The target is a bacterial ABM domain-containing protein.

Target sequence: MIWMEFIKVQTSRANVAAMLKAFVLECKQYKGLLDAKVFVHTIVEDCSLCLLWKTDKAEPLGSNLGLHLSNTLKKYGLVDHSVWVEKEEIGEKLS

Starting nanobody binder (both chains are numbered sequentially): QVQLVESGGGLVQAGGSLRLSCAASGNLFSIRVVGWYRQTPGSQRELVATIFLSKSISAGNTNYVDSVKGRFTISGDNAKNTVYLQMSSLKPEDTAVYYCNLGQIDIRGLKNEDYWGQGTQVTVSS

Predicted starting complex, target first:
């Protein structure tokens, strides 16, 4: 199944987005991880880390990796960690 | 294990300059945040400046508290595992013990480590 974690960091520290980019590079080749991306807010200094997974089941409270990253980031700001599952793939099985 | 050795403190007149060094040795991770903190007697340590370091991406992103912006510069030398604090236009209120902190993050190993130096005294006379 496909599912994702979103880890948002509310911060005033200028270097958090660069830290998240380095986290993404260290996550390469992690089993079941399809992609990892960093997002920055368009108006405020908030940053987000997205982990996209393909595994047998979603982890409702987050992966072990996601929980480690979320806990690490609490040192640098207010952290919101959420887990999302894909709602049926649109158009994949139309035939 | 990591050891931090600070140097470069001393006595200087107001308006003068000093350069602090923090040399790190031991098992250094790729992802590190190195900071300078300062403390006066009877107060908590306060953050002065941080630098983000990584072996895997171009780094060196910095952050400063407002009271030192434009006067202090933090920089890193990855080849020497050393972080510097260049202090210019020093004021008597900059008088404190300055501490180096290194936080390092192991993403795949799911662990973090935190280390402090012994501190170096900076005294700014008027």
């Amino acid at each position: 199944m496909i599912w994702m974690e979103f880890i948002k960091v509310q911060t005033s520290r200028a270097n958090v987005a660069a830290m998240l980019k380095a986290f993404v590079l260290e996550c390469k080749q992690y089993k079941g991880l399809l992609d990892a991306k960093v997002f920055v807010h368009t108006i405020v200094e908030d940053c987000s880390l997205c982990l996209l997974w393909k595994t047998d089941k979603a982890e409702p409270l987050g992966s072990n990796l996601g929980l480690h990253l979320s806990n690490t980031l609490k040192k640098y700001g207010l952290v919101d960690h959420s887990v999302w599952v894909e709602k049926e793939e649109i158009g994949e099985k139309l035939s | 294990q990591v050891q931090l050795v600070e140097s470069g403190g001393g006595l200087v007149q107001a308006g003068g300059s000093l350069r602090l060094s923090c040399a790190a040795s031991g098992n250094l991770f790729s992802i590190r945040v190195v900071g300078w903190y300062r403390q006066t007697p009877g107060s908590q340590r306060e953050l002065v400046a941080t630098i983000f370091l990584s072996k895997s991406i171009s780094a060196g992103n910095t952050n400063y508290v407002d009271s030192v912006k434009g006067r202090f510069t933090i920089s890193g030398d990855n080849a020497k595992n050393t972080v510097y604090l260049q202090m210019s236009s020093l004021k008597p209120e900059d008088t404190a013990v300055y501490y180096c902190n290194l936080g390092q993050i192991d993403i795949r190993g799911l662990k973090n480590e935190d280390y402090w130096g012994q501190g170096t005294q900076v005294t700014v006379s008027s």

All structures and effects described here are computed predictions, and none has been verified by measurement.

## Variant 1: I51→Y and I107→L

According to the structural model, I51→Y with I107→L decreases binding relative to the starting design, which serves as the baseline. In CDR3, I107 rests against target F23, E26 and L69, whereas L107 makes a backbone-to-backbone hydrogen bond with target K31 in a different pose. In CDR2, I51 grazes target N15, while Y51 finds no stable partner. Either change could be responsible.

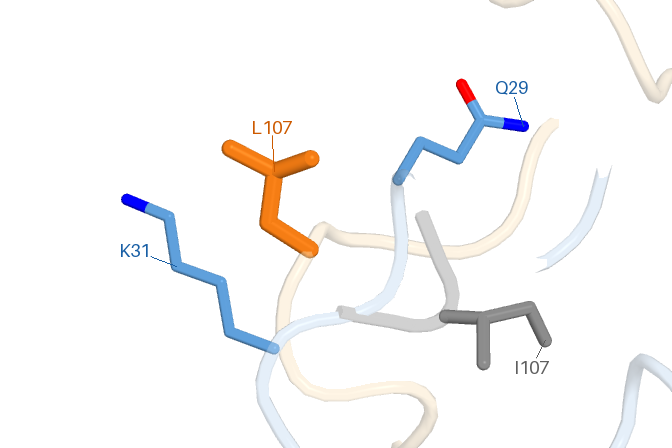
I107→L near target Q29 and K31, with the old binder superimposed on the new pose (old side chain gray, new orange, target residues blue). Each close-up shows one of several predicted models, with close polar atoms joined by dashes; a bond that most other predictions lack is treated as absent in the text.

## Variant 2: S54→T and K111→Q

Compared with the baseline, S54→T with K111→Q produces equivalent predicted binding and is not retained. Old and new side chains alike only skim the target, position 54 at A22 and position 111 at H68. Elsewhere, binder R108 gains a hydrogen bond to the target's E26 backbone, and binder I57 leaves target A22 and L25.

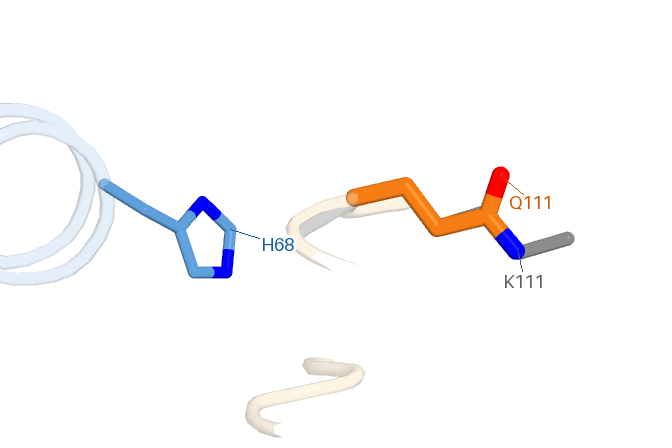
K111→Q beside target H68.

## Variant 3: I107→T

The I107→T variant's affinity is estimated to be far lower than the baseline's, and it cannot be placed reliably on the target. Threonine keeps isoleucine's branched shape but is shorter and carries a hydroxyl. That polar group probably suits the hydrophobic surface of target F23 and L69 poorly.

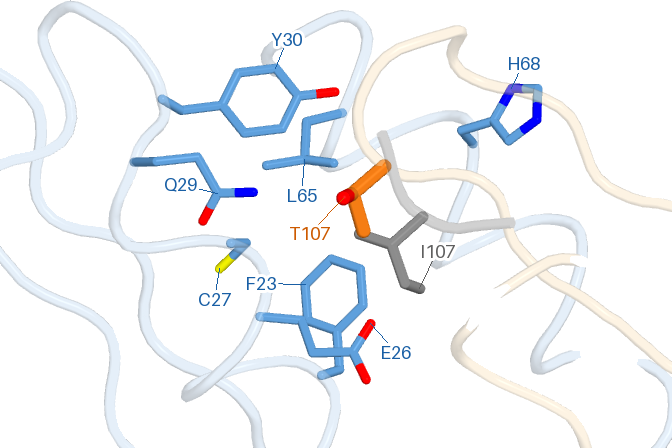
I107→T among target F23, E26, C27, Y30, L65 and H68.

## Variant 4: I31→R

I31→R is predicted to leave the nanobody a much weaker binder, with no dependable pose. In CDR1, I31 lies against A22, F23 and E26 of a target helix. Arginine could in principle pair with that glutamate, but its length and charge probably fit badly beside the alanine and phenylalanine.

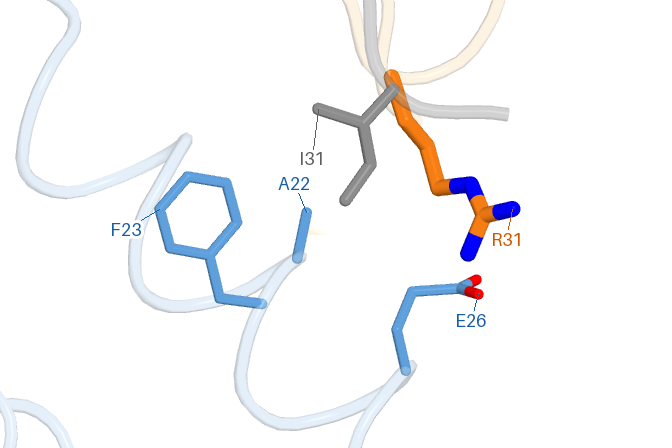
I31→R modelled in the baseline pose, near target A22, F23 and E26.

## Variant 5: F52→Q

For predicted binding, F52→Q is strongly detrimental. The CDR2 phenylalanine covers target N15, A18, M19 and A22, a mostly nonpolar patch. With glutamine the binding arrangement becomes uncertain, perhaps because its amide would be buried without adequate hydrogen bonds.

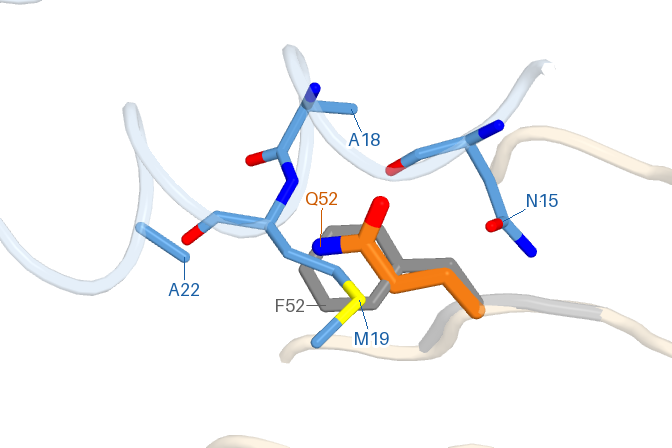
F52→Q modelled in the baseline pose, near target N15, A18, M19 and A22.

## Variant 6: S56→Q and D114→S

In the model, S56→Q with D114→S greatly decreases binding and leaves the pose unresolved. Binder S56 only brushes target L25 and E26, whereas D114 in CDR3 forms a salt bridge with target K75. Losing that charge pair is a plausible cause, although neither change is tested alone.

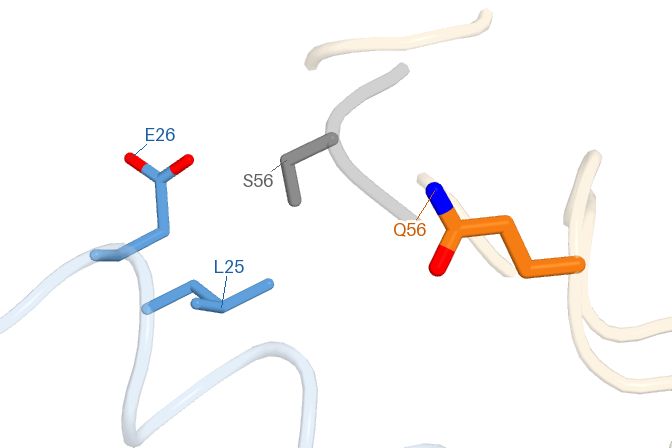
S56→Q modelled in the baseline pose, near target L25 and E26.

## Variant 7: F52→R and S54→E

F52→R with S54→E produces much looser predicted binding than the baseline, and no reliable placement emerges. Both changes bring charge toward the nonpolar patch around target A22, which F52 covers and S54 skims. The loss resembles that of F52→Q, but the two contributions cannot be separated here.

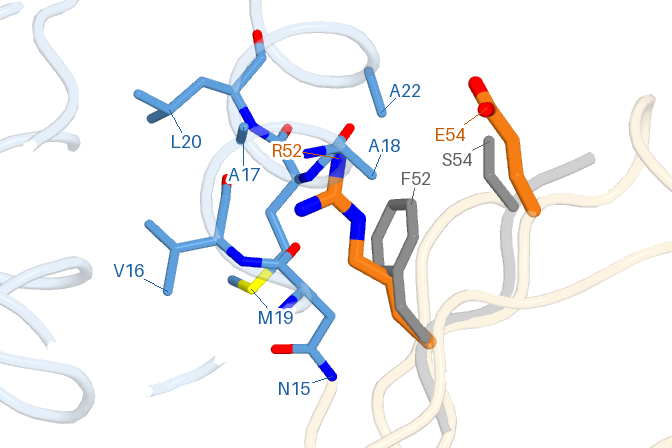
F52→R and S54→E modelled in the baseline pose, near target N15, A18, M19 and A22.

## Variant 8: G103→E and R108→K

With G103→E and R108→K, affinity is estimated to be higher than the baseline's. In CDR3, G103 has no lasting contact, but E103 lies along target K75, forms a salt bridge with it and hydrogen bonds to target Y76. K108 preserves arginine's hydrogen bond to the target's K28 backbone. The glutamate's new contacts suggest an explanation, though its effect is not isolated. Both changes enter the baseline.

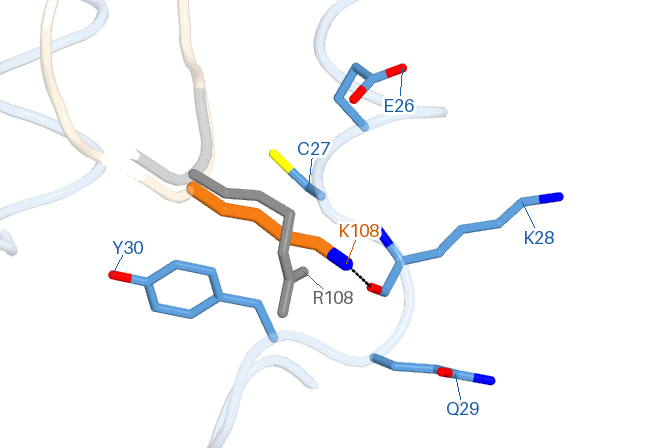
R108→K beside target E26, C27, K28, Q29 and Y30.

## Variant 9: I107→N and L110→E

I107→N with L110→E is expected to leave the nanobody a weaker binder, and the pair is discarded. In the baseline, I107 meets target F23, E26 and L69, while L110 meets target N64, L65 and H68. The variant adopts another pose, with N107 against target K31 and E110 lacking a steady partner. Making both side chains polar probably removes CDR3's hydrophobic hold.

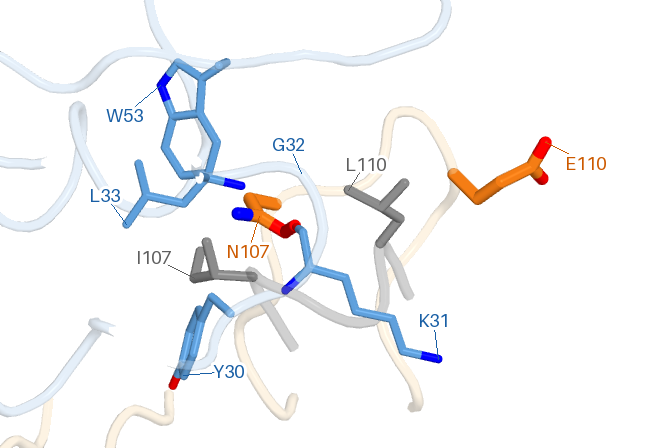
I107→N and L110→E near target Y30, K31 and W53, with the old binder superimposed on the new pose.

## Variant 10: I107→T and L110→N

For computed binding, I107→T with L110→N is detrimental. The pose shifts, and T107 trades isoleucine's partners for target C27, Y30 and L65. N110 sits against target Y30 and N64, hydrogen bonding to Y30 and the L65 backbone.

Binder V33, T50 and F52 gain contacts with target T72, Y76 and F23, respectively, while binder I31, F52 and I57 lose target A22, A18 and K21. The new hydrogen bonds apparently fail to repay the lost packing, so the baseline stands.

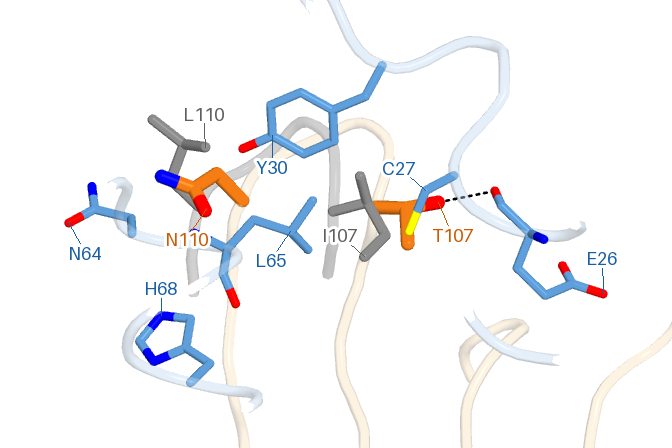
I107→T and L110→N near target C27, Y30, N64 and L65, with the old binder superimposed on the new pose.

## Variant 11: I107→V

According to the model, I107→V increases binding, and it joins the baseline. Valine keeps isoleucine's contacts with target F23, E26 and L69. Binder K108 now also leans on target Y30, while binder I57 loses target K21.

Valine is about the size of threonine but has a methyl in place of the hydroxyl, so the earlier loss with I107→T probably reflects polarity. Its smaller bulk may also let the loop settle more comfortably.

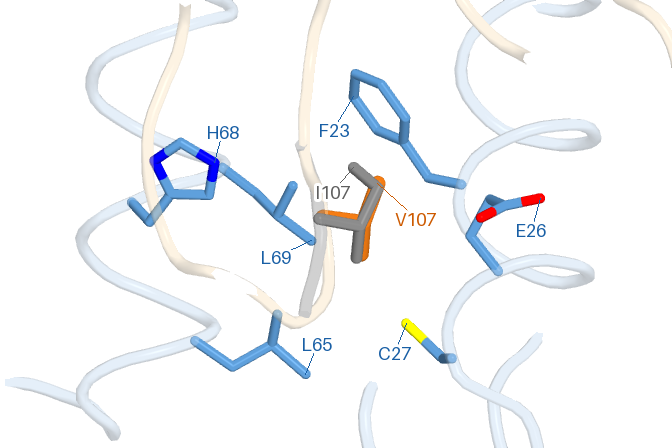
I107→V among target F23, E26, C27, L65, H68 and L69.

## Variant 12: K55→D

K55→D produces predicted binding equivalent to the baseline's and is not adopted. Neither side chain at this CDR2 position contacts the target consistently, which probably explains why even a charge reversal is tolerated.

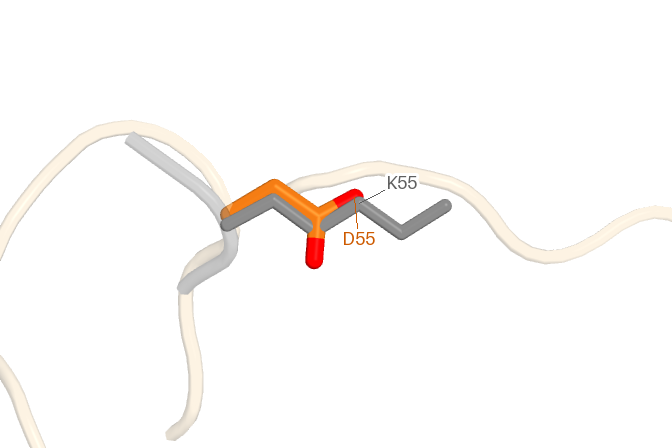
K55→D, with no target residue close enough to be shown.

## Variant 13: F52→R

The F52→R variant's affinity is estimated to be far below the baseline's, and its pose is uncertain. Arginine therefore causes a large loss even without S54→E. As with glutamine, the likely difficulty is a polar group over target A18, M19 and A22, where phenylalanine offers a nonpolar face.

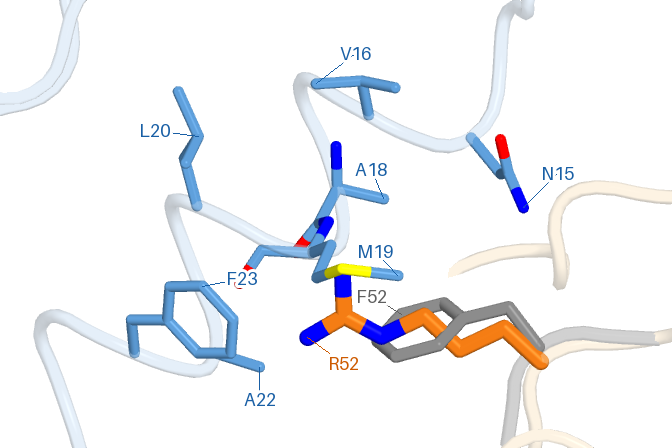
F52→R modelled in the baseline pose, near target N15, A18, M19, A22 and F23.

## Variant 14: S56→K

S56→K leaves the nanobody an equally good binder by prediction, so serine stays. Where serine brushes target L25 and E26, lysine lies against E26 and forms a salt bridge. A charge pair at the interface edge may gain little over the interactions both groups already make with water.

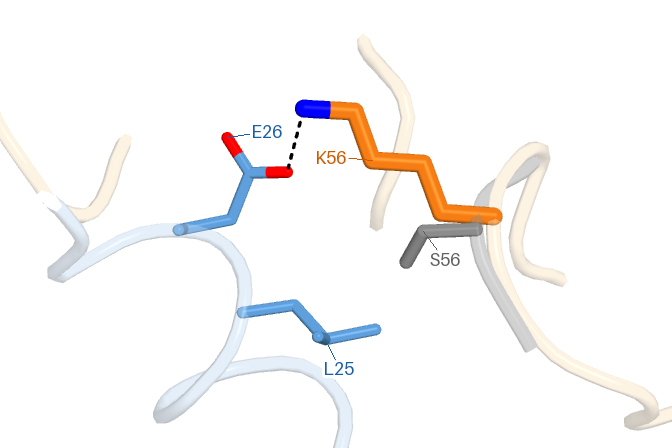
S56→K beside target L25 and E26.

## Variant 15: S54→P and L110→E

For predicted binding, S54→P with L110→E is strongly detrimental, and no trustworthy pose results. Glutamate puts a charge where leucine meets target N64, L65 and H68. S54 has only a marginal contact with target A22, but proline could distort the CDR2 backbone. Either or both may account for the loss.

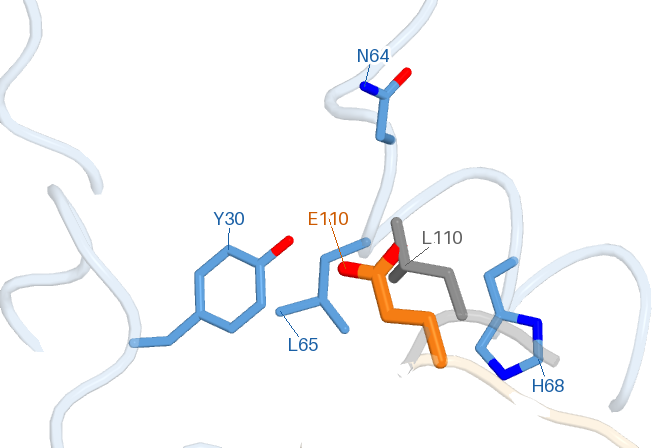
L110→E modelled in the baseline pose, near target Y30, N64, L65 and H68.

## Variant 16: F52→V

In the structural model, F52→V increases binding, and it is carried into the baseline. Valine keeps the contacts with target N15 and M19 but gives up A18 and A22. Binder V33 gains contact with target M19, binder I57 regains target K21, and binder T50 adds a backbone hydrogen bond with target N15. Binder N61 and E103 lose their packing against target N15 and K75, respectively.

Taken with the glutamine and arginine results, this suggests that position 52 needs nonpolar character rather than an aromatic ring. The smaller side chain may let its neighbors approach more closely.

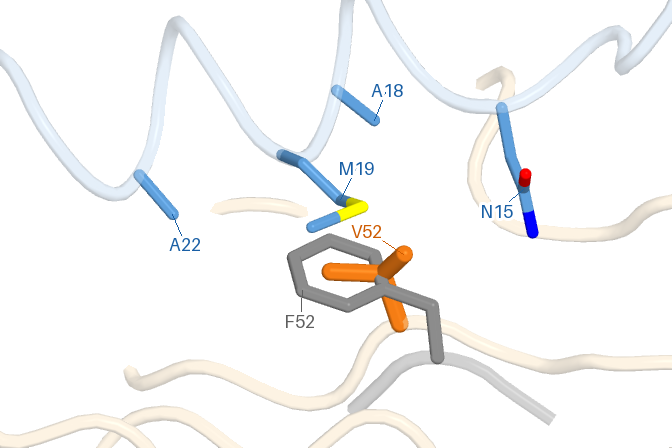
F52→V near target N15, A18, M19 and A22.

## Variant 17: K108→P

Compared with the baseline, K108→P produces much looser predicted binding. Lysine hydrogen bonds to the target's K28 backbone and leans on Y30, whereas proline cannot donate a hydrogen bond and only grazes target E26 and Y30. Binder D106 also loses its backbone hydrogen bond with target H68, and V107 loses target L69. The rigid ring probably reshapes this stretch of CDR3.

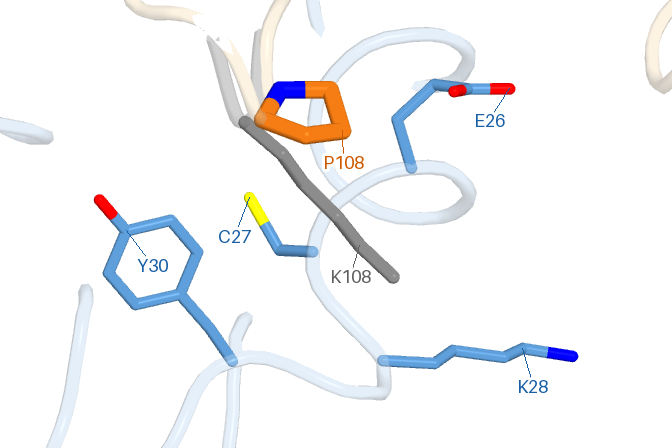
K108→P beside target E26, C27, K28 and Y30.

## Variant 18: S30→A

The S30→A variant's affinity is estimated to be close to the baseline's, and serine is kept. In CDR1, S30 hydrogen bonds to target E26, which alanine merely skims. That bond appears to contribute little.

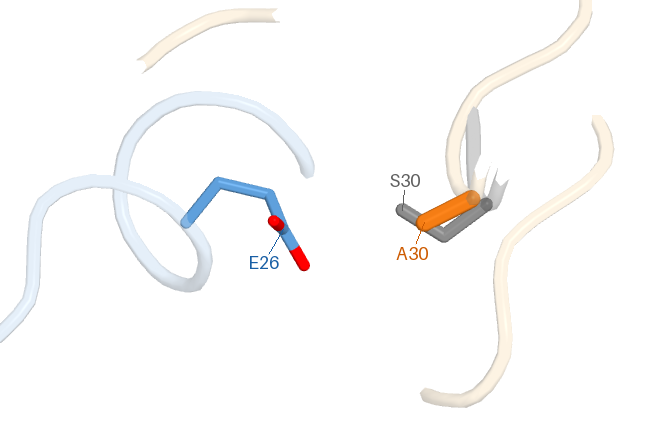
S30→A beside target E26.

## What the predictions favor

The best design carries F52→V, G103→E, I107→V and R108→K. It has a confidently modelled interface and is predicted to bind far better than the starting design.

Final sequence: QVQLVESGGGLVQAGGSLRLSCAASGNLFSIRVVGWYRQTPGSQRELVATIVLSKSISAGNTNYVDSVKGRFTISGDNAKNTVYLQMSSLKPEDTAVYYCNLEQIDVKGLKNEDYWGQGTQVTVSS

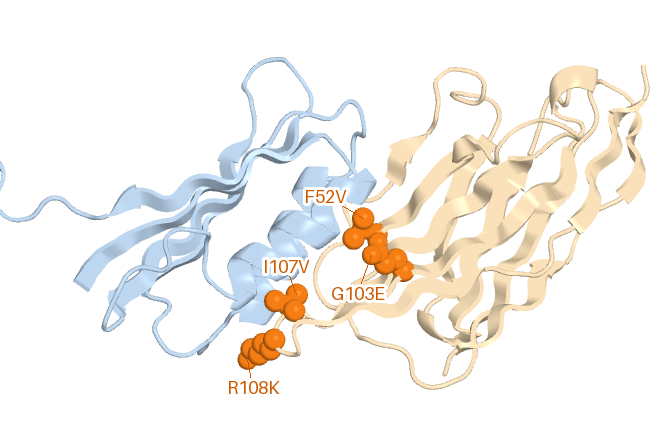
The final complex, with the target pale blue, the binder pale orange and the changed side chains as orange spheres.

The predictions favor nonpolar side chains against the target's helices. Binder I31, I105 and V107 gather around target F23, while V33 and V52 meet target M19. Valine is preferred to the larger original residues at both 52 and 107. Leucine at 110 appears to suit target L65 and H68, although it is only ever replaced alongside another change.

Polar contacts surround this core. Acidic binder residues at 103 and 114 pair with target K75, and a long hydrogen bond donor at 108 reaches the target's K28 backbone. Binder T50, N61 and N63 engage the target loop around N15, and D106 and N112 hydrogen bond to target H68 and T72, though these binder positions remain untested.

The predictions disfavor arginine at binder position 31, polar or charged side chains at 52 and 107, and proline at 108. Adding or removing peripheral bonds to target E26, from position 30 or 56, makes little predicted difference.